The target is the ribosomal silencing factor RsfS from a Planctomycetota bacterium, and the binder is a nanobody.

Target sequence: MTSFSSRDLALHTVRLALDKGGEDVRLLQLPKGNGVADFVVIVSGRSDRNVHAIVQGIYSFCKQHHVPRMPVEGESGWMLVDCIDVIVHAFDEEKRALYDIEHLWPLARQIAYDKELKTLVDPDKAIAE

Starting nanobody, numbered sequentially from its first residue: QVQLQESGGGLVQPGGSLRLSCAASGSIFRIGMMGWYRQVPGKERELVATITSRGLAMFADSARGRFTISRGNAKNTVYLQMNNLKPEDTAVYYCWSLQFGDDPDRTWGQGTQVTVSS

A model of the two together, with the target as the first chain:
Amino acid sequence: MTSFSSRDLALHTVRLALDKGGEDVRLLQLPKGNGVADFVVIVSGRSDRNVHAIVQGIYSFCKQHHVPRMPVEGESGWMLVDCIDVIVHAFDEEKRALYDIEHLWPLARQIAYDKELKTLVDPDKAIAE
Amino acid sequence: QVQLQESGGGLVQPGGSLRLSCAASGSIFRIGMMGWYRQVPGKERELVATITSRGLAMFADSARGRFTISRGNAKNTVYLQMNNLKPEDTAVYYCWSLQFGDDPDRTWGQGTQVTVSS
Repeated sequence: MTSFSSRDLALHTVRLALDKGGEDVRLLQLPKGNGVADFVVIVSGRSDRNVHAIVQGIYSFCKQHHVPRMPVEGESGWMLVDCIDVIVHAFDEEKRALYDIEHLWPLARQIAYDKELKTLVDPDKAIAE
Repeated sequence: QVQLQESGGGLVQPGGSLRLSCAASGSIFRIGMMGWYRQVPGKERELVATITSRGLAMFADSARGRFTISRGNAKNTVYLQMNNLKPEDTAVYYCWSLQFGDDPDRTWGQGTQVTVSS
């Protein structure tokens, strides 16, 4: 069981995507009652290998912190990790343009995460005393 | 092992509709994504639509707005509803699946011909 709110989990996945070299990271808050998730994160990877690294990094974080999740799924140039309340899609540039998935949720609110990331505590970095 | 069987292809007039089906058998509990590619002879296969294990549908530009993809309740069957068909949609349509995991195994069906009359 996770101790993260769905918003905090989404912010951690954004941080991890950026840490792994992800680009053009979008955080969307979906309308309540949509049946899919609370948040969707969309990120571009610079290569197939980078897409894989982003998704695996997020999967491993979720596993380490006991966040419910489906196994990773995807194909070359598009992979996702479904953490139930937060779904992360990683694309290469070609596949991101092809699918244009931001289009699927016209009522979603794009979250400006920059300030929230600055105050987000990385749970893997304990304060030493 | 997973095996895929497509059905529902055929001849249709421009503006018409077809519904393709793809049934998976074998180790179906390991199936994650499923989807459809199509191929015009002499050209590379192109993506048409994908659906995730939890039912999130994605479409290539050529299909967006005209096609829908869905999964059956047991998640081992996918359907491609094709509306407002155009001659450019003429192709062999292939179902595919990917298993969950770091090294997902891709499986292809044998293909089903869709022909939109000229």

All the structures described here, and every gain or loss in binding, were computed; none was measured in a laboratory.

## Round 1: M33P/F100L/R106S

The reference was the starting nanobody. Its Met33, in CDR1, made a backbone hydrogen bond to the target's Glu73 and packed against target residues Glu73, Gly74, Trp78 and Leu80. In CDR3, the binder's Phe100 lay against the target's Pro71 and Glu73, while its Arg106 formed a salt bridge with the target's Glu75. The mutations put proline, leucine and serine in these places.

The triple mutant was predicted to bind far worse, so the reference stayed as it was. The model did not settle on a reliable complex, leaving no new contacts to read. One likely contributor is proline, which has no backbone N–H to offer and is stiffer than methionine, though the three changes were not separated.

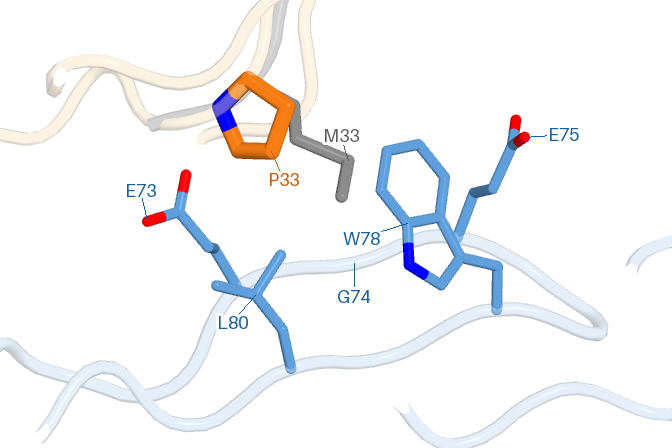
M33P laid onto the earlier design's pose, with the old side chain in gray, the new one in orange and target residues Glu73, Gly74, Glu75, Trp78 and Leu80 in blue. These views use one predicted model apiece and draw its polar contacts as dashes; the text goes by what most predictions agree on, which may be fewer bonds.

## Round 2: S53Y/L98T/F100L

The binder's Ser53, in CDR2, hydrogen-bonded to the target's Glu73 through both its backbone and its side chain. In CDR3, Leu98 packed on the target's Glu75, and Phe100 on the target's Pro71 and Glu73. This round changed them to tyrosine, threonine and leucine.

The predicted effect was positive, a plain gain, and the triple mutant became the new reference. Tyr53 kept the backbone bond to Glu73 and added packing on the target's Met70. Thr98 hydrogen-bonded to the backbone of the target's Gly74, and Leu100 kept both of phenylalanine's contacts. Elsewhere, the binder's Trp96 now packed on the target's Glu75 and its Asp102 on the target's Gln56. Tyrosine's larger aromatic surface probably helped it reach Met70, but credit for the gain belongs to the set.

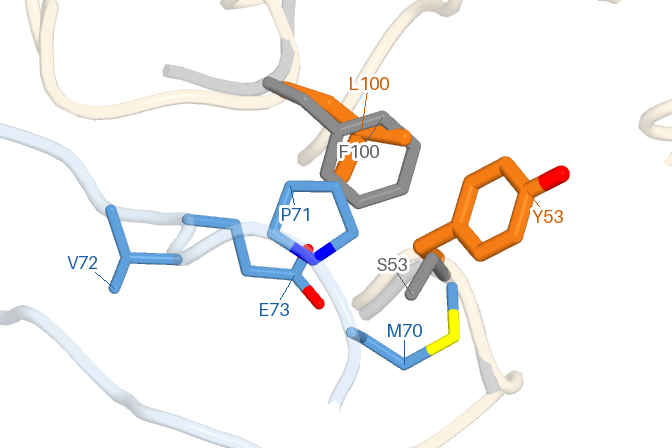
S53Y and F100L beside target residues Met70, Pro71, Val72 and Glu73.

## Round 3: T52N/M58I/G101Y

Two of these positions are in CDR2: the binder's Thr52 packed on the target's Trp78 and Leu80, and its Met58 on the target's Trp78, Tyr99, Ile101 and Leu104. The third, Gly101 in CDR3, shared a backbone-to-backbone hydrogen bond with the target's Val72. The replacements were asparagine, isoleucine and tyrosine.

The combination was predicted to impair binding severely, and the reference was kept. No dependable complex emerged, so the fate of the old contacts is unknown. Tyrosine is vastly bulkier than glycine and may not have fitted where the backbone ran so close to the target, but the other two mutations could also have contributed.

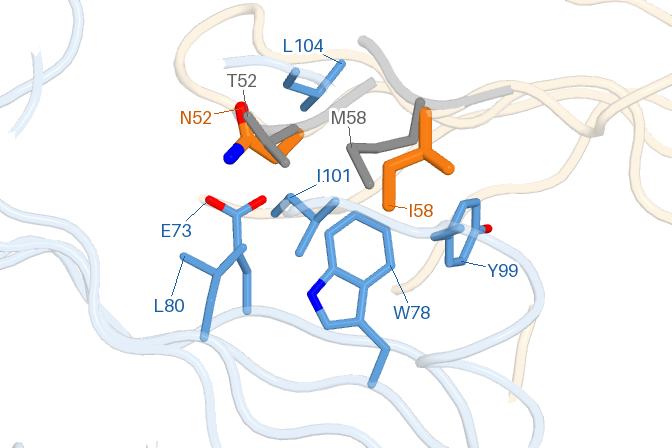
T52N and M58I laid onto the earlier design's pose, with target residues Glu73, Trp78, Leu80, Tyr99, Ile101 and Leu104.

## Round 4: L100I/D102Q

Both mutations fell in CDR3. The binder's Leu100 packed on the target's Pro71 and Glu73; its Asp102 hydrogen-bonded to the target's His52 and packed on the target's Gln56. Isoleucine and glutamine took their places.

This pair was predicted to bind worse, and it was not carried forward. Ile100 still touched Pro71 but no longer Glu73, while Gln102 had no steady contact with the target. The binder's Met58 also lost its packing on the target's Leu104. Glutamine is polar but uncharged, so the loss of aspartate's negative charge near His52 may have mattered.

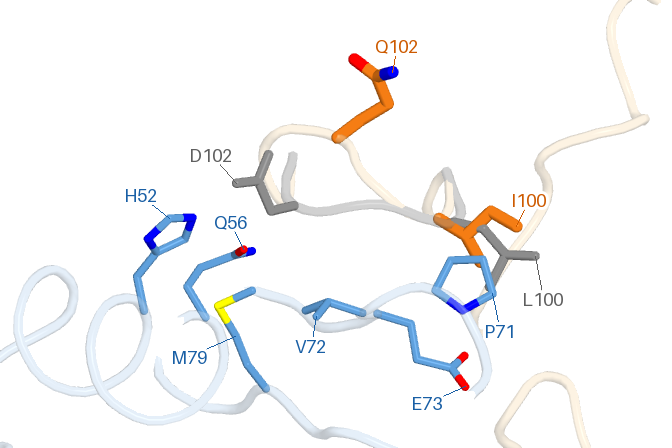
L100I and D102Q near target residues His52, Gln56, Pro71, Val72, Glu73 and Met79.

## Round 5: A57I/T98L/D102N

In the reference, the binder's Ala57, in CDR2, made only slight contact with the target's Leu104. Thr98, in CDR3, hydrogen-bonded to the backbone of the target's Gly74, and Asp102 held its bond to the target's His52 and its packing on Gln56. The mutations introduced isoleucine, leucine and asparagine.

A large predicted loss followed, and the reference did not change. The modelled complex was too uncertain to show any replacement contacts. Leucine cannot make the side-chain hydrogen bond that threonine made, which is a plausible part of the loss, alongside the removal of charge at position 102.

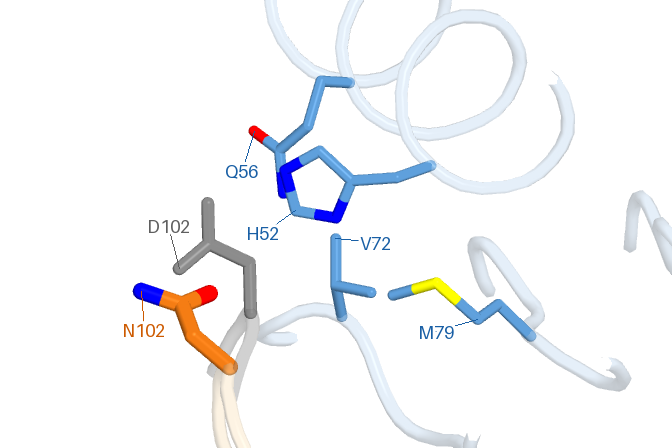
D102N near target residues His52, Gln56, Val72 and Met79.

## Round 6: G32K/M33L

These neighbors sit in CDR1. The binder's Gly32 only grazed the target's Glu73, whereas its Met33 packed on the target's Glu73, Gly74, Glu75, Trp78 and Leu80. They became lysine and leucine.

The double mutant was predicted to bind worse, so the reference was retained. Lys32 did pack on Glu73, and Met58 gained the target's Phe91, but Leu33 lost contact with Leu80. Other losses were Met58's packing on the target's Leu104, Thr98's hydrogen bond to Gly74 and Gly101's backbone bond to Val72. Leucine's shorter side chain may explain the missing Leu80 contact; the contacts do not show why the distant bonds went.

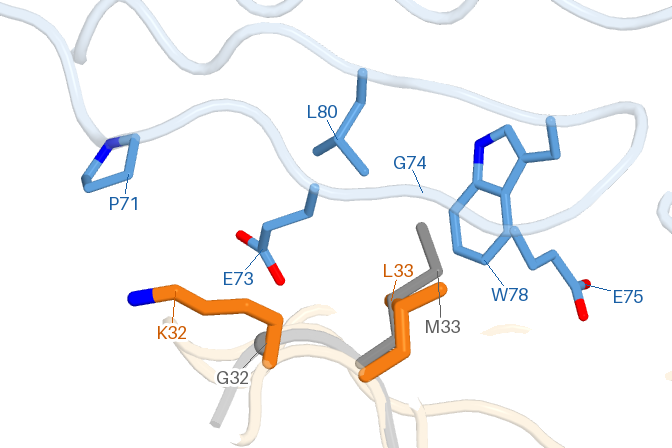
G32K and M33L near target residues Pro71, Glu73, Gly74, Glu75, Trp78 and Leu80.

## Round 7: W96N/R106S

Here two CDR3 residues that met the same target residue were changed. The binder's Trp96 packed on the target's Glu75, and its Arg106 formed a salt bridge with it. Asparagine replaced the tryptophan, and serine the arginine.

The pair was predicted to improve binding, a plain gain, and became the new reference. Asn96 merely brushed Glu75, while Ser106 packed on it and hydrogen-bonded to it. The whole pose shifted: the binder's Tyr37 reached the target's Tyr99, Glu44 reached Leu98 and Arg54 reached Met70, while Met33 lost its packing on Glu73 and Gly74, and Leu47 its packing on Leu98. Serine, small and polar, could apparently still satisfy Glu75 without a charge, but the shift makes the source of the gain hard to pin down.

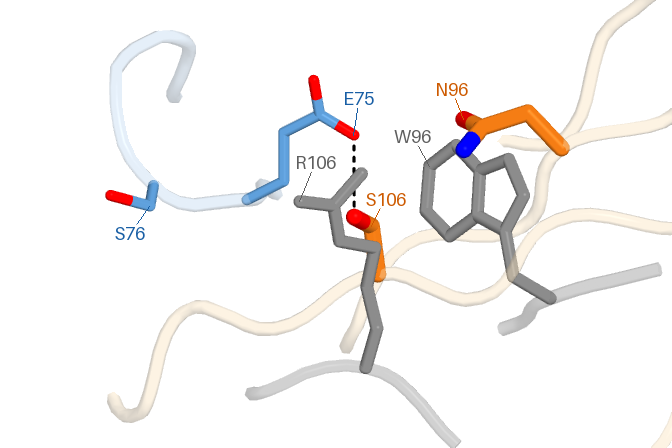
W96N and R106S near target residues Glu75 and Ser76.

## Round 8: I28T/L56A/D105E

The binder's Ile28, in CDR1, had no steady contact with the target. Leu56, in CDR2, packed on the target's Val36, and Asp105, in CDR3, shared a backbone-to-backbone hydrogen bond with the target's Gly74. The new residues were threonine, alanine and glutamate.

The predicted effect was positive, again a plain gain, and all three mutations were carried forward. Thr28 remained free of the target, Ala56 only skimmed Val36 and Ile87, and Glu105 kept the backbone bond. Nearby, the binder's Leu47 packed on the target's Tyr99, Thr52 on Leu80, and Arg54's side chain hydrogen-bonded to the backbone of Val36. Alanine's smaller size may have given these neighbors room, though the round cannot isolate its effect.

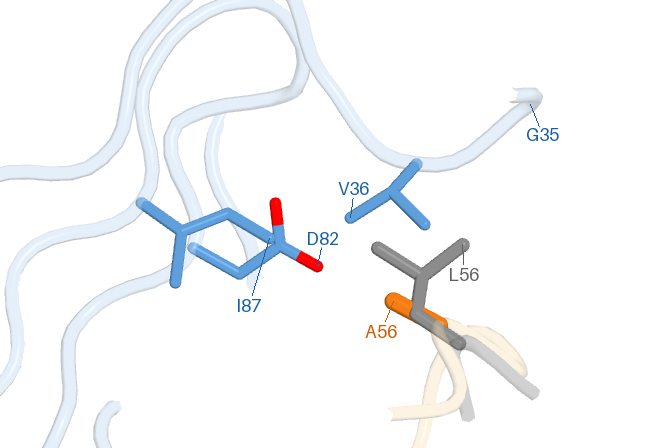
L56A near target residues Gly35, Val36, Asp82 and Ile87.

## Round 9: T50L/F59I/D102S

In CDR2, the binder's Thr50 lightly touched the target's Trp78 and its Phe59 lightly touched the target's Leu104. Asp102, in CDR3, now made a backbone hydrogen bond to the target's His52. Leucine, isoleucine and serine were substituted.

This triple mutant was predicted to bind far worse, and the reference stood. Leu50 packed more fully on Trp78, Ile59 still grazed Leu104, Ser102 kept its backbone bond, and Ala56 packed on Val36. Against that, the binder's Thr98 and Pro104 lost their packing on the target's Glu75, and Gln99 lost its backbone bond to Gly74. Serine lacks aspartate's charge, which may have contributed, but the contacts do not identify a culprit.

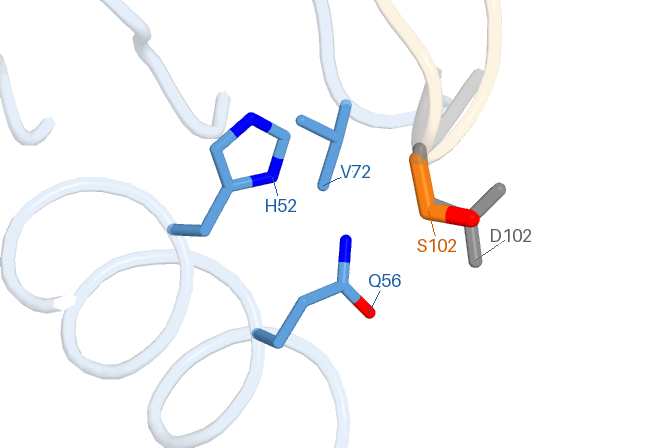
D102S near target residues His52, Gln56 and Val72.

## Round 10: T98R/S106D

Both positions are in CDR3 and faced the target's Glu75. The binder's Thr98 packed on Gly74 and Glu75 of the target, while its Ser106 packed on and hydrogen-bonded to Glu75. Arginine and aspartate replaced them.

The pair was predicted to destabilize the complex strongly, leaving the reference in place. With no reliable pose, new contacts could not be assigned. Asp106 would bring a negative charge toward the negative Glu75, a likely source of repulsion, although the bulky arginine was not tested apart from it.

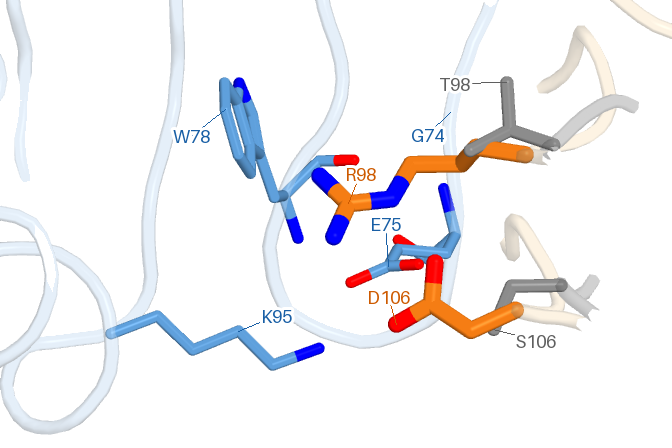
T98R and S106D laid onto the earlier design's pose, with target residues Gly74, Glu75, Trp78 and Lys95.

## Round 11: M33F/L100F/G101I

The binder's Met33 made its backbone hydrogen bond to the target's Glu73 and packed on the target's Trp78 and Leu80. In CDR3, Leu100 lay on the target's Pro71 and Glu73, and Gly101 paired through its backbone with the target's Val72. The mutations brought in phenylalanine, phenylalanine and isoleucine.

There was a large predicted loss, and none of the changes was kept. The model gave no trustworthy placement for the variant. All three side chains are hydrophobic, so crowding is a likelier explanation than lost greasiness, with isoleucine adding the most bulk relative to the residue it replaced.

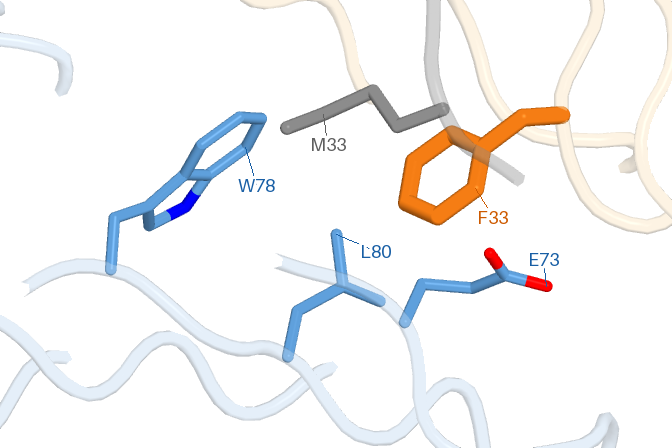
M33F near target residues Glu73, Trp78 and Leu80.

## Round 12: L100S/D102Y

The binder's Leu100 still packed on the target's Pro71 and Glu73, and its Asp102 still made a backbone hydrogen bond to the target's His52. These CDR3 residues became serine and tyrosine.

The double mutant was predicted to bind far worse, and the reference was unchanged. Tyr102 actually gained contact, packing on the target's His52 and Gln56 with backbone hydrogen bonds to both. Ser100, however, only skimmed Pro71, Val72 and Glu73. The binder's Leu47, Arg64 and Thr98 also lost packing on the target's Leu104, Pro106 and Glu75, respectively. Serine is too small and polar to replace leucine's hydrophobic surface, which probably contributed.

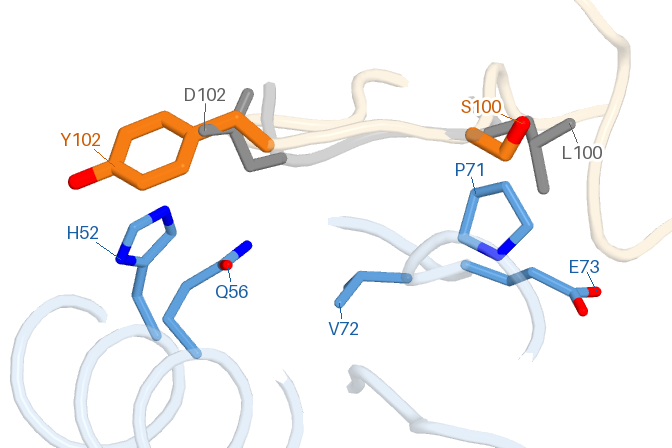
L100S and D102Y near target residues His52, Gln56, Pro71, Val72 and Glu73.

## Round 13: N96D/Q99N/G101H

All three mutations were in CDR3. The binder's Asn96 grazed the target's Glu75, while Gln99 and Gly101 made backbone-to-backbone hydrogen bonds with the target's Gly74 and Val72. Aspartate, asparagine and histidine were introduced.

The variant was predicted to bind far worse, so the reference held. Asp96 and His101 had no steady contact with the target, and Asn99 only grazed Glu75; both backbone bonds were gone. The binder's Glu44, Leu47 and Leu100 also lost packing on the target's Leu98, Tyr99 and Pro71. Histidine's bulk in place of glycine may have pushed the loop away, though the other changes could have done so too.

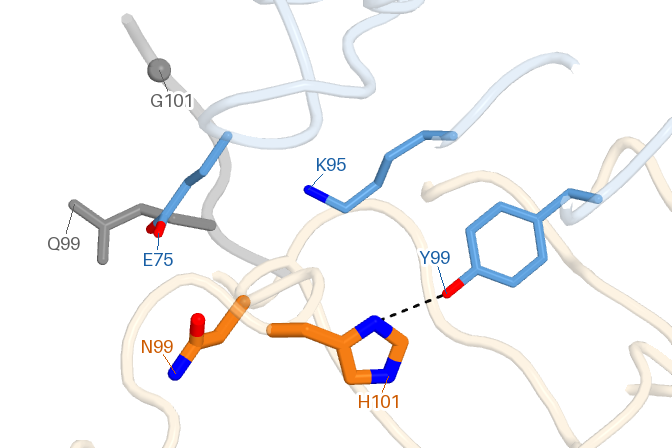
Q99N and G101H, with the old binder laid onto the new pose, near target residues Glu75, Lys95 and Tyr99.

## Round 14: R54N/P104N

The binder's Arg54, in CDR2, formed a salt bridge with the target's Asp82, hydrogen-bonded through its side chain to the backbone of Val36 and Ile84, and packed on Met70, Asp82 and Ile84. Pro104, in CDR3, packed on the target's His52, Glu75 and Met79. Both were changed to asparagine.

Binding was predicted to be far worse, and the reference remained. No steady complex was found from which to read new contacts. Asparagine is shorter than arginine and uncharged, so it could not restore the salt bridge to Asp82; how much the proline change added is unclear.

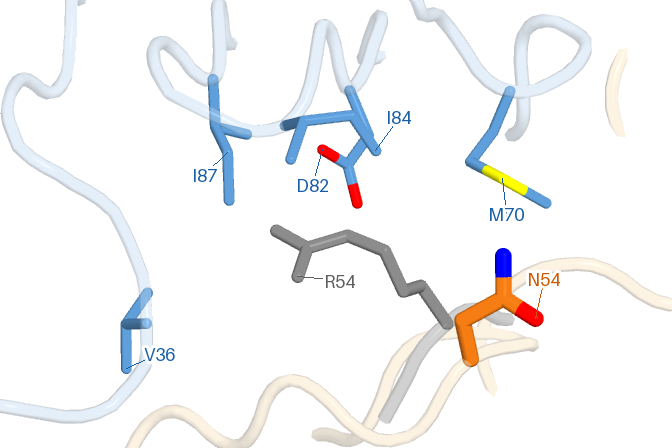
R54N laid onto the earlier design's pose, with target residues Val36, Met70, Asp82, Ile84 and Ile87.

## Round 15: T52N/R54M

The binder's Thr52 packed on the target's Leu80, two positions from Arg54 with its salt bridge to Asp82, its bonds to the backbone of Val36 and Ile84, and its packing. The mutations placed asparagine at 52 and methionine at 54.

The pair was predicted to impair binding greatly and was not adopted. Once more the model offered no firm pose. Methionine is long enough to pack but carries no charge for Asp82, a probable reason for at least part of the loss.

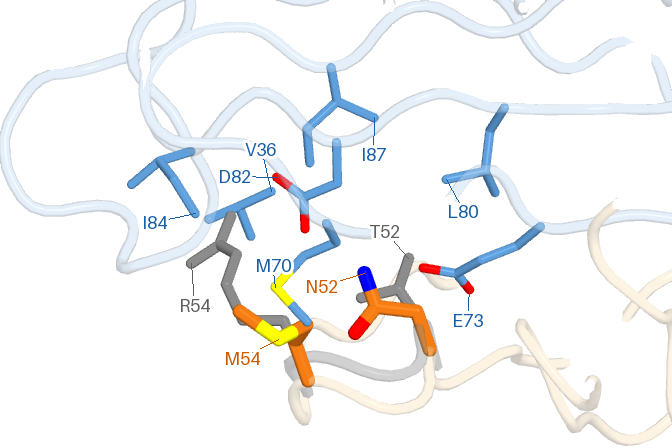
T52N and R54M laid onto the earlier design's pose, with target residues Val36, Met70, Glu73, Leu80, Asp82, Ile84 and Ile87.

## The final design

The best design overall was the one from round 8, predicted to bind far better than the starting nanobody. It carries I28T, S53Y, L56A, W96N, L98T, F100L, D105E and R106S.

Final nanobody: QVQLQESGGGLVQPGGSLRLSCAASGSTFRIGMMGWYRQVPGKERELVATITYRGAAMFADSARGRFTISRGNAKNTVYLQMNNLKPEDTAVYYCNSTQLGDDPESTWGQGTQVTVSS

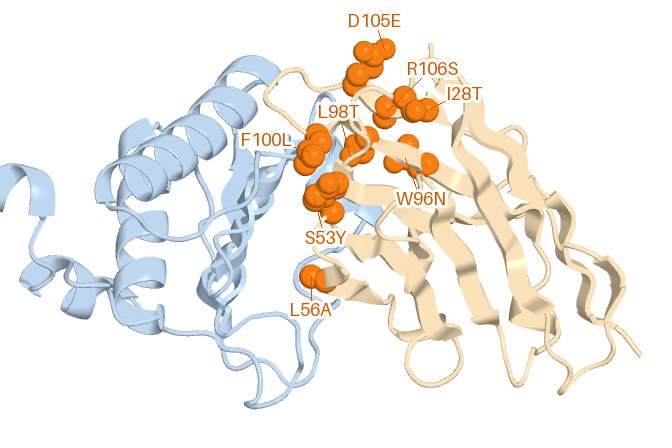
The whole final complex, with the target in pale blue, the binder in pale orange and the side chains that differ from the start shown as orange spheres.

## What this target wants from a binder

The predictions favor a CDR2 arginine at position 54, opposite the target's Asp82. Two uncharged replacements, each with a different partner mutation, came with large losses. Beside it, they favor threonine at 52 and a tyrosine at 53 that can reach Met70.

In CDR1, methionine at 33 suits the surface around Trp78 and Leu80; proline, leucine and phenylalanine all appeared in losing combinations. In CDR3, a medium-sized hydrophobic residue, leucine, is favored at 100 over isoleucine, phenylalanine or serine. Glycine is favored at 101, where tyrosine, isoleucine and histidine all accompanied large losses, and aspartate at 102, near His52, where four replacements fared badly.

Around the target's Glu75, small polar side chains look suitable: threonine at 98 and serine at 106. The predictions advise against adding negative charge here, as in the rounds with S106D and N96D. More contact is not a reliable guide by itself, since Leu50, Lys32 and Tyr102 all gained packing in variants that were predicted to be worse.

Every round combined mutations, so these are preferences drawn from patterns, not proven effects of single residues.